Interviewer: The target is a flagellar protein from Alicyclobacillaceae, possibly just one domain of it.

Target: MTSLSFANCRICGKLFYRTTRDICLDCRTDEEGKFLRVKKYLHTYPSATIDDVTLGTEVELRLIILWIEQRKLTLEQNPNIVLECERCGADTRTGRLCPECRSELRQQLVQQDERTMMGEQPSLASAKSEISAKYHLSRRRDRR

Starting binder, a 63-residue minibinder: SPEEIMKRIMKLEIRALKEYLQSKGVDTSFREGVEDPDSDYDPYELESQINVYKDLIEDVKNQ

The predicted pose of the binder on its target:
Amino acid sequence: MTSLSFANCRICGKLFYRTTRDICLDCRTDEEGKFLRVKKYLHTYPSATIDDVTLGTEVELRLIILWIEQRKLTLEQNPNIVLECERCGADTRTGRLCPECRSELRQQLVQQDERTMMGEQPSLASAKSEISAKYHLSRRRDRR
Amino acid sequence: SPEEIMKRIMKLEIRALKEYLQSKGVDTSFREGVEDPDSDYDPYELESQINVYKDLIEDVKNQ
């Protein structure tokens, strides 16, 4: 273990000796208990909806979504587990955002970086970037 | 108290990530209010929000 240190638990804030995760043993044990309840429920009731799971296990929806995002829960055997995208409301099975919204937000990031790179030469670089010769961007190589 | 301190740290991290994304023109309106100091979100919700924002940034950097 190369990074053993005291840290504050991300869940309860208590100081603990961290080995691998930023969550203390007590909070990990509590989370593991909840996780096992959900896994058992999904196995027992393959046709359950997300509402059925939250009501039947008394585990909070937000924690179940976190496990789906972390790939700790797979939904291959539970076809009726569907989440709502928090941006557009569409059905999704991957987390808080559907693939389309995630792609759209990513494109917004890429588009803004391209504008900044192309349009800010007098404020930052002052190099002759208007020659546009430096924009030979190999997608796999960002060398110049 | 330690939990409340950690929540404040996480809310500050959310605000910083949100401001960065907004400075890049990214729509962050889908998750308003989570970082408010008075909000009553638990640490798992705050961590999930941090992960959403970090994953967006990581995907762009890996392209």

What is the site like?

Designer: It spans the target's loop around R10 and I11, a helix bearing R62 and L63, loops carrying E86, R87, R96 and L97, and a helix where L105 and L109 lie among arginines. Every structure and outcome here is a computed prediction, not a measurement.

Interviewer: Does swapping the binder's V26->Y and S48->E hold the target more firmly?

Designer: Less firmly, the prediction says, with no reliable pose. Tyrosine may crowd the loop's contact with target L105, Q108 and L109. Glutamate may be repelled by target E69, which the serine hydrogen-bonds to. The starting design remains the current lead.

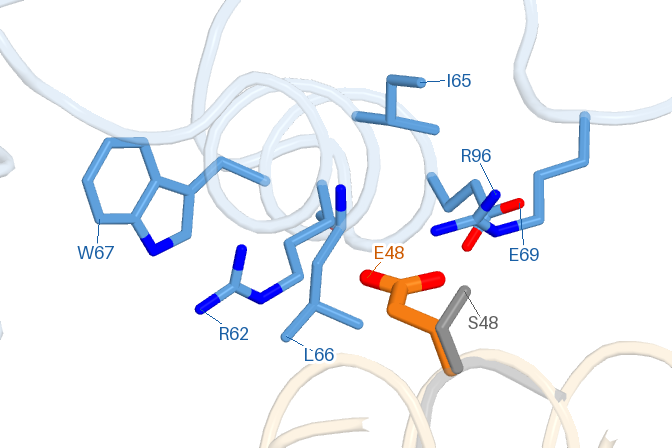
S48->E overlaid on the earlier pose near target E69 and R96, with the old side chain gray, the new orange and target residues blue. Here and below, any dashes link polar atoms that lie close in one sampled model; the text counts only contacts that most of the models share.

Interviewer: Is M6->L with E45->N an improvement?

Designer: It is predicted to be on par, so neither is kept. In the first helix, leucine still touches target R10, trading N8 for I11. In the second, asparagine replaces a salt bridge to target R96 with hydrogen bonds, plausibly an even exchange.

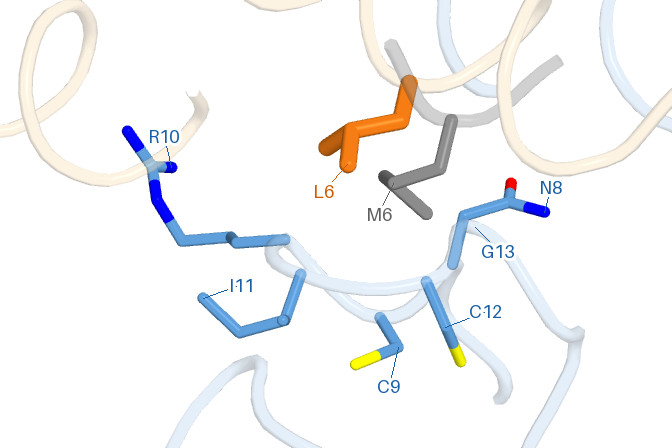
M6->L beside target N8, R10 and I11.

Interviewer: Is P2->M with Y44->E a gain or a loss?

Designer: Seemingly a loss, and the model finds no dependable pose. P2 rests on target G13, and Y44 covers target I11 and L63. Glutamate probably suits that hydrophobic patch poorly, though either swap could be responsible.

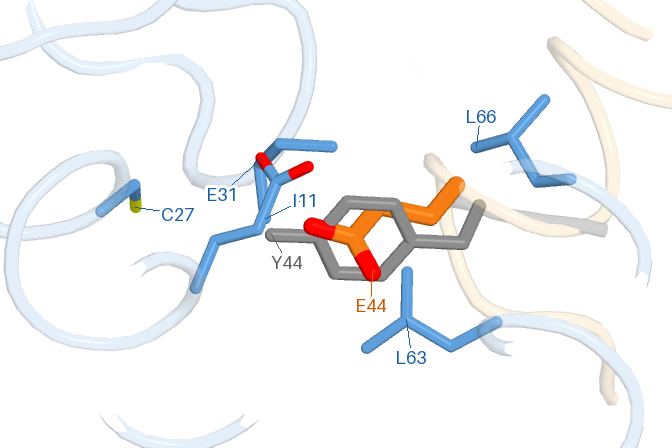
Y44->E overlaid on the earlier pose near target I11 and L63.

Interviewer: Is F30->I harmful or helpful to the complex?

Designer: Helpful, by prediction, and this design becomes the current lead. The loop phenylalanine lies against target R87, L97 and L105, whereas isoleucine only grazes E86. The smaller side chain may let the loop resettle: the pose shifts, and binder R31 moves its salt bridge from target E86 to E84 and gains a backbone hydrogen bond with E86.

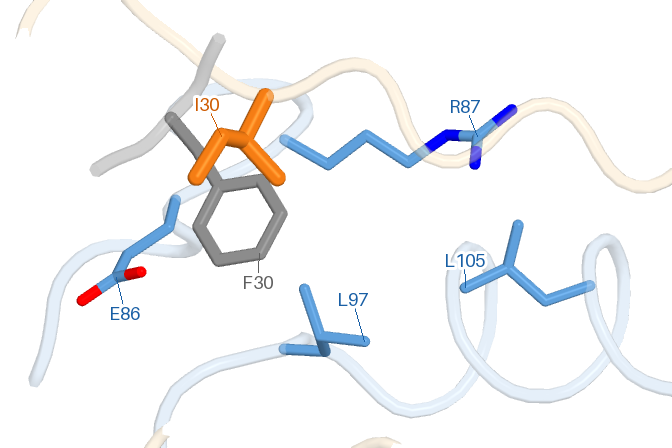
F30->I among target E86, R87, L97 and L105.

Interviewer: Do L12->E and Q49->R tighten the hold?

Designer: Yes, in the model, and both carry forward. Position 12 has no lasting target contact either way. Q49, in the second helix, only brushes target R96, while arginine forms a salt bridge with E86. That may outweigh having R96's positive charge nearby, but the swaps aren't separated.

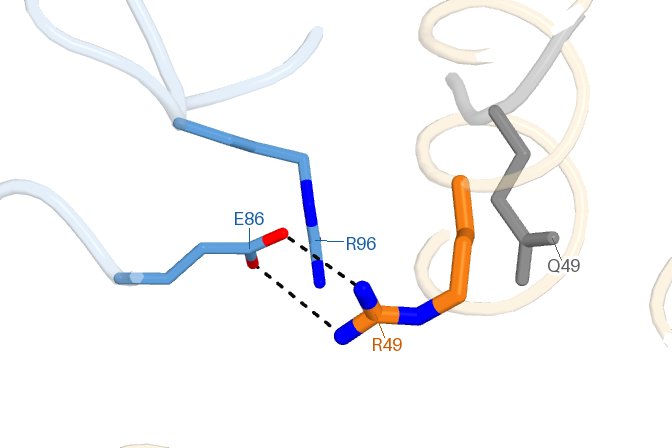
Q49->R near target E86 and R96.

Interviewer: Does P2->H with M6->H improve on the current lead?

Designer: No, it is a large predicted step backward. H2 leaves target G13 to hydrogen-bond with N8, and H6 keeps only R10 from methionine's contacts with N8, C9 and R10. Binder E3 loses its backbone bond to target C12, and binder E13 its salt bridge to R10, suggesting a poorly seated first helix.

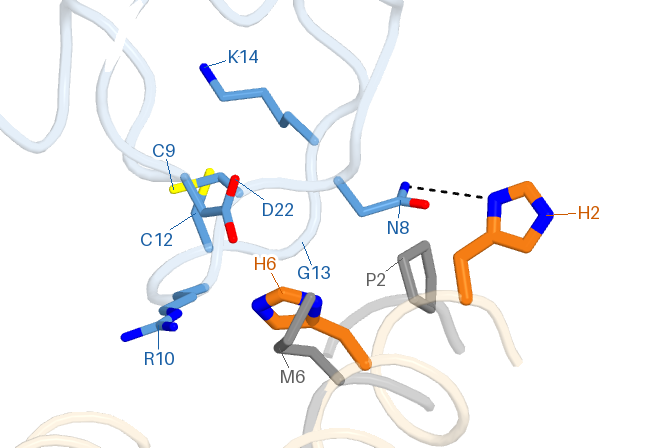
P2->H and M6->H beside target N8, R10 and G13.

Interviewer: Gain or loss for the reversals E12->L and I30->F?

Designer: A heavy computed loss. Position 12 still has no steady partner. Phenylalanine adds target R87 and L97 to isoleucine's contact with E86, but binder R49 loses its bridge to E86. The ring may disturb its neighbours, which would fit the earlier single swap.

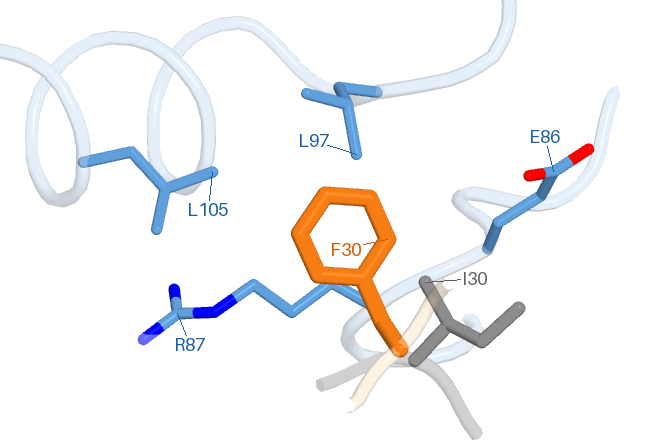
I30->F among target E86, R87, L97 and L105.

Interviewer: Do A16->V and V60->I harm or help?

Designer: They are predicted to do considerable harm. Neither residue at 16 steadily touches the target. V60, near the second helix's end, fits against target R106, L109 and V110, while isoleucine retains only L109. The extra bulk may not fit, though V16 could also disturb the binder's fold.

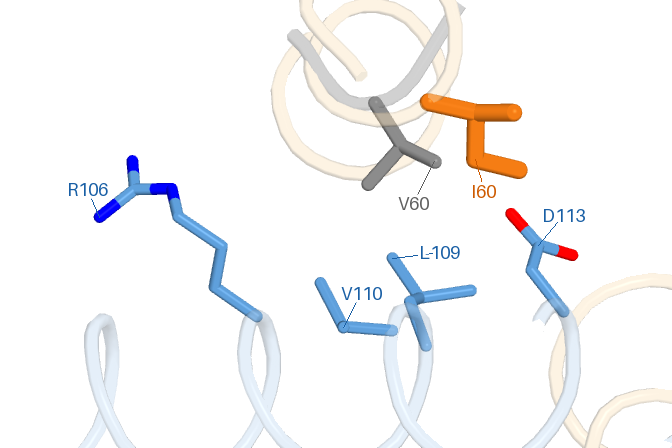
V60->I near target R106, L109 and V110.

Interviewer: Does D59->E bind more firmly?

Designer: About as firmly, by prediction, so the current lead stands. Both acids reach from the second helix to form a salt bridge with target R102, so the added length seems to buy nothing here.

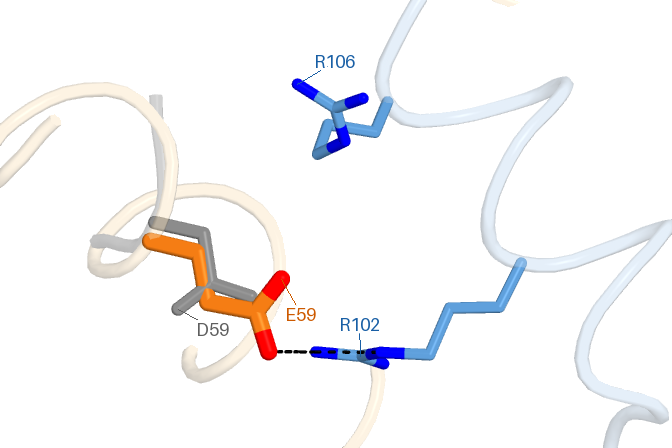
D59->E near target R102 and R106.

Interviewer: Is S48->G with I50->K an improvement?

Designer: Yes, a predicted improvement, and both join the current lead. Glycine gives up serine's hydrogen bond to target E69 and just skims L66 and R96. Lysine puts a positive charge near target R10, which isoleucine hardly touches. Binder Y44 gains contact with target R62, perhaps through closer approach, but the contacts don't really explain the result.

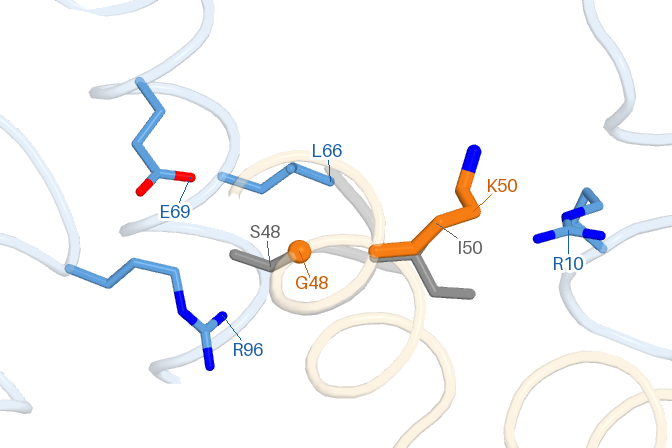
S48->G and I50->K near target R10, L66, E69 and R96.

Interviewer: Are V34->I and E47->R a gain or a loss?

Designer: A loss, as modelled. Either loop residue at 34 touches target E86. Reversing the charge at 47 trades a salt bridge with target R10 for one with target E31, which suggests R10 is the more valuable partner.

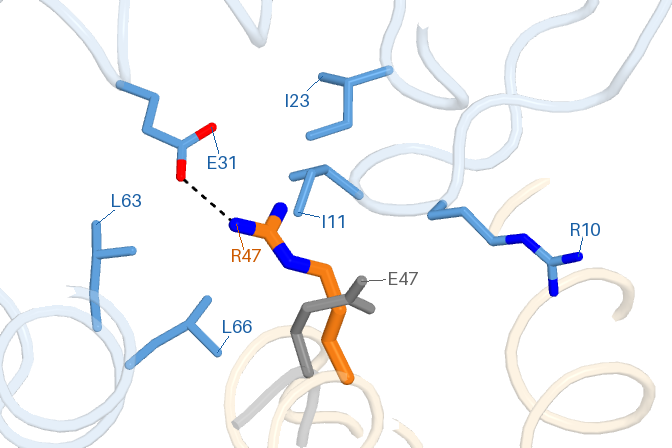
E47->R near target R10 and E31.

Interviewer: Is V26->T with R31->H harmful or helpful?

Designer: Very harmful, in the prediction, and the pose moves. The more polar threonine keeps target L105 but loses Q108 and L109. Arginine lies along the target loop from E84 to G89, whereas the shorter histidine only hydrogen-bonds to E86. Either change could matter.

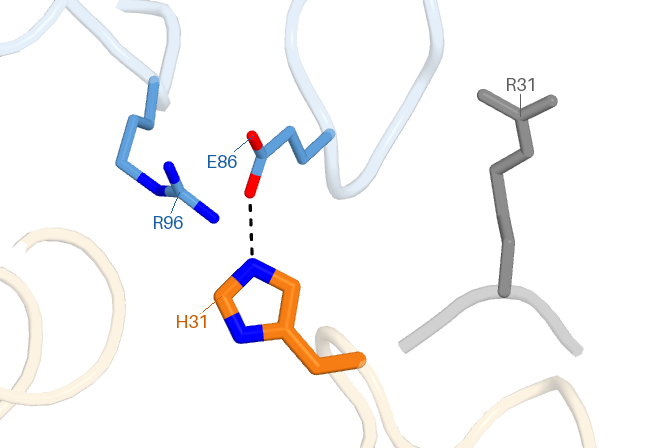
R31->H near target E86 and R96, with the old binder overlaid on the new pose.

Interviewer: Is the target held more firmly with Y44->N and L56->M?

Designer: Far less firmly, the model suggests, and no trustworthy pose emerges. Y44 covers target I11, R62 and L63, and L56 sits against target L105 and R106. A small polar asparagine probably can't stand in for the ring, though methionine may share the blame.

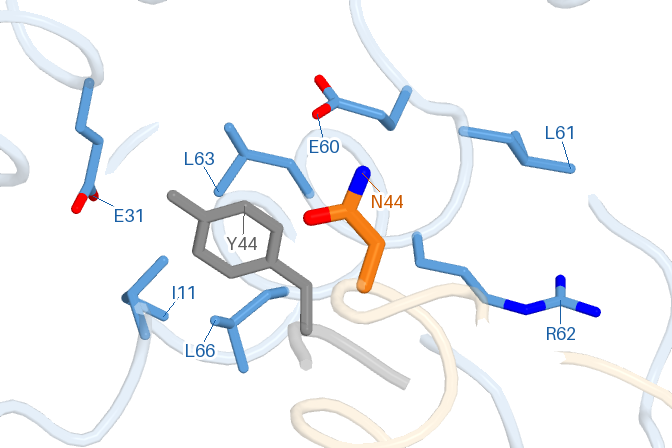
Y44->N overlaid on the earlier pose near target I11, R62 and L63.

Interviewer: Does D27->Q with V60->A improve things?

Designer: No, the prediction is much worse, with the pose uncertain. In the loop, D27 forms a salt bridge with target R87 and a backbone hydrogen bond to Q108. Glutamine lacks the charge, and alanine likely falls short of valine's partners, target L109 and V110.

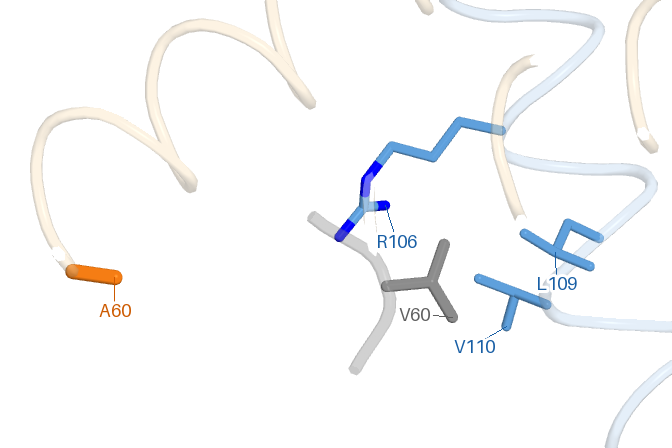
V60->A overlaid on the earlier pose near target L109 and V110.

Interviewer: Gain or loss with D27->Y and Q63->H?

Designer: A large predicted loss. Tyrosine forfeits aspartate's bonds and merely brushes target R87, L105 and Q108. The terminal histidine touches target V110 and hydrogen-bonds to D113, where glutamine only grazes R106, but that apparently cannot compensate.

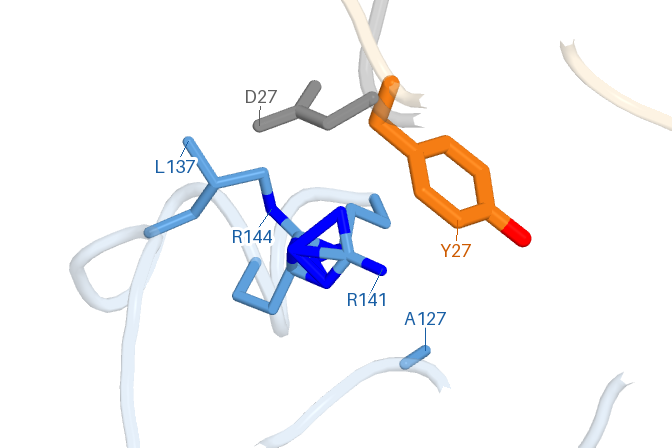
D27->Y near target A127, L137, R141 and R144, with the old binder overlaid on the new pose.

Interviewer: Does R31->K harm or help?

Designer: It is expected to harm binding. Lysine keeps the salt bridge to target E84 and the backbone bond with E86, but loses the hydrogen bond to C85's backbone and the contact with C88. In this pose, charge alone seems not to replace arginine's broad, hydrogen-bonding tip.

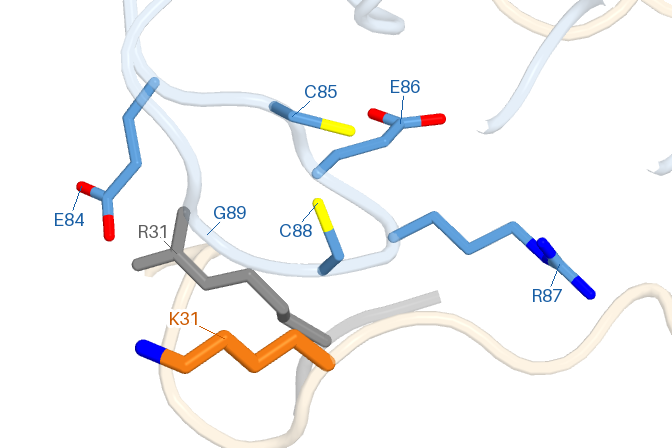
R31->K along the target loop from E84 to G89.

Interviewer: Do R31->L and D59->E give a firmer hold?

Designer: Yes, firmer by prediction, and both carry forward. Leucine abandons arginine's contacts with the target loop, and the pose shifts. Binder I30 gains target R87 and L97, and binder Y53 gains L105. E59 bridges both target R102 and R106, where aspartate now only grazes R106. D59->E alone is neutral in an earlier design, so releasing the loop may let glutamate's reach pay off, though neither swap can take sole credit.

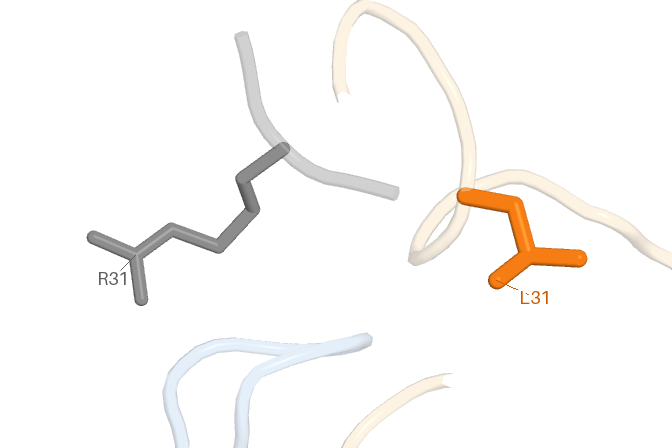
R31->L with the old binder overlaid on the new pose, and no target residue close enough to draw.

Interviewer: Is E13->Y with E45->W an improvement?

Designer: No, the computed result is a long step backward. Tyrosine exchanges a salt bridge with target R10 for contact with K128. Tryptophan still touches target R62 but cannot keep its salt bridge. Aromatic rings seem poor substitutes for acids facing these arginines.

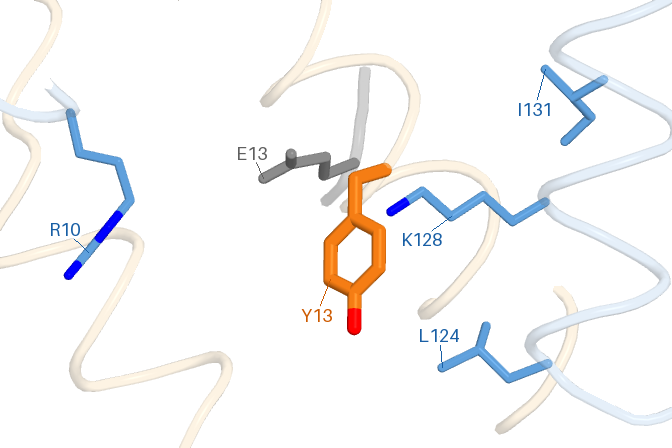
E13->Y near target R10 and K128.

Interviewer: Are M6->R and K24->N a gain or a loss?

Designer: A predicted loss. R6 trades target N8 for I11 and C12, and hydrogen-bonds to I11's backbone, but binder E3 loses its bond to C12 and binder M10 its contact with R10. Further along that helix, N24 keeps target Q112 but drops lysine's salt bridge to D113. Those losses probably outweigh the additions.

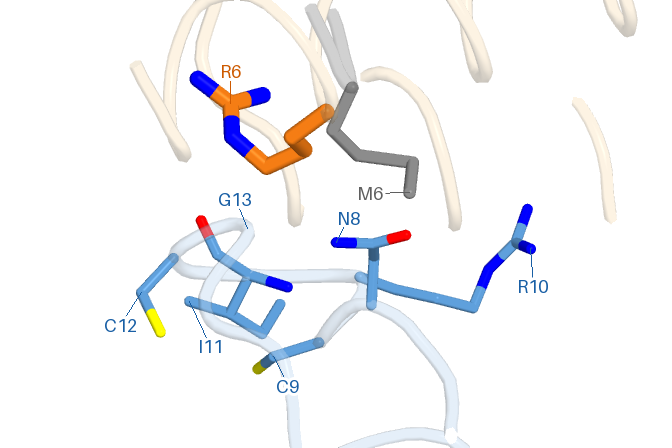
M6->R beside target R10, I11, C12 and G13.

Interviewer: Which design is best overall?

Designer: The one carrying L12->E, F30->I, R31->L, S48->G, Q49->R, I50->K and D59->E. It is predicted to bind far better than the starting design, with a confidently modelled interface.

Final binder: SPEEIMKRIMKEEIRALKEYLQSKGVDTSILEGVEDPDSDYDPYELEGRKNVYKDLIEEVKNQ

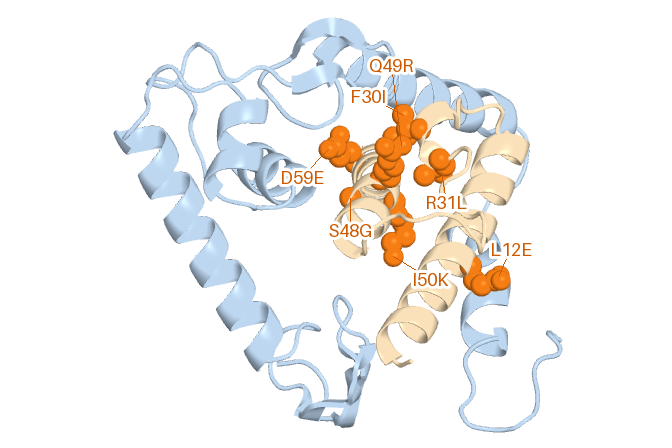
The final complex, with the target pale blue, the binder pale orange and side chains that differ from the start as orange spheres.

Interviewer: What does this target want from a binder?

Designer: The predictions favor acids facing its arginines: binder E13 and E47 at R10, D27 at R87, E45 at R62, and E59 at R102 and R106. Binder K24 and R49 complement target D113 and E86.

They also favor well-fitted hydrophobic side chains. Binder M6 and M10 lie against target R10, Y44 covers I11 and L63, and V26, Y53, L56 and V60 line the helix bearing L105 and L109. In the binder's loop, isoleucine beats phenylalanine at 30, and position 31 need not touch the target when leucine there accompanies E59.

Most swaps come in pairs, so individual preferences are inferences. Still, the predictions argue against polar replacements for Y44, resizing V60, removing the charge at 13, 27 or 47, and disturbing binder E3's backbone bond to target C12. A new contact often fares poorly when it costs an established one.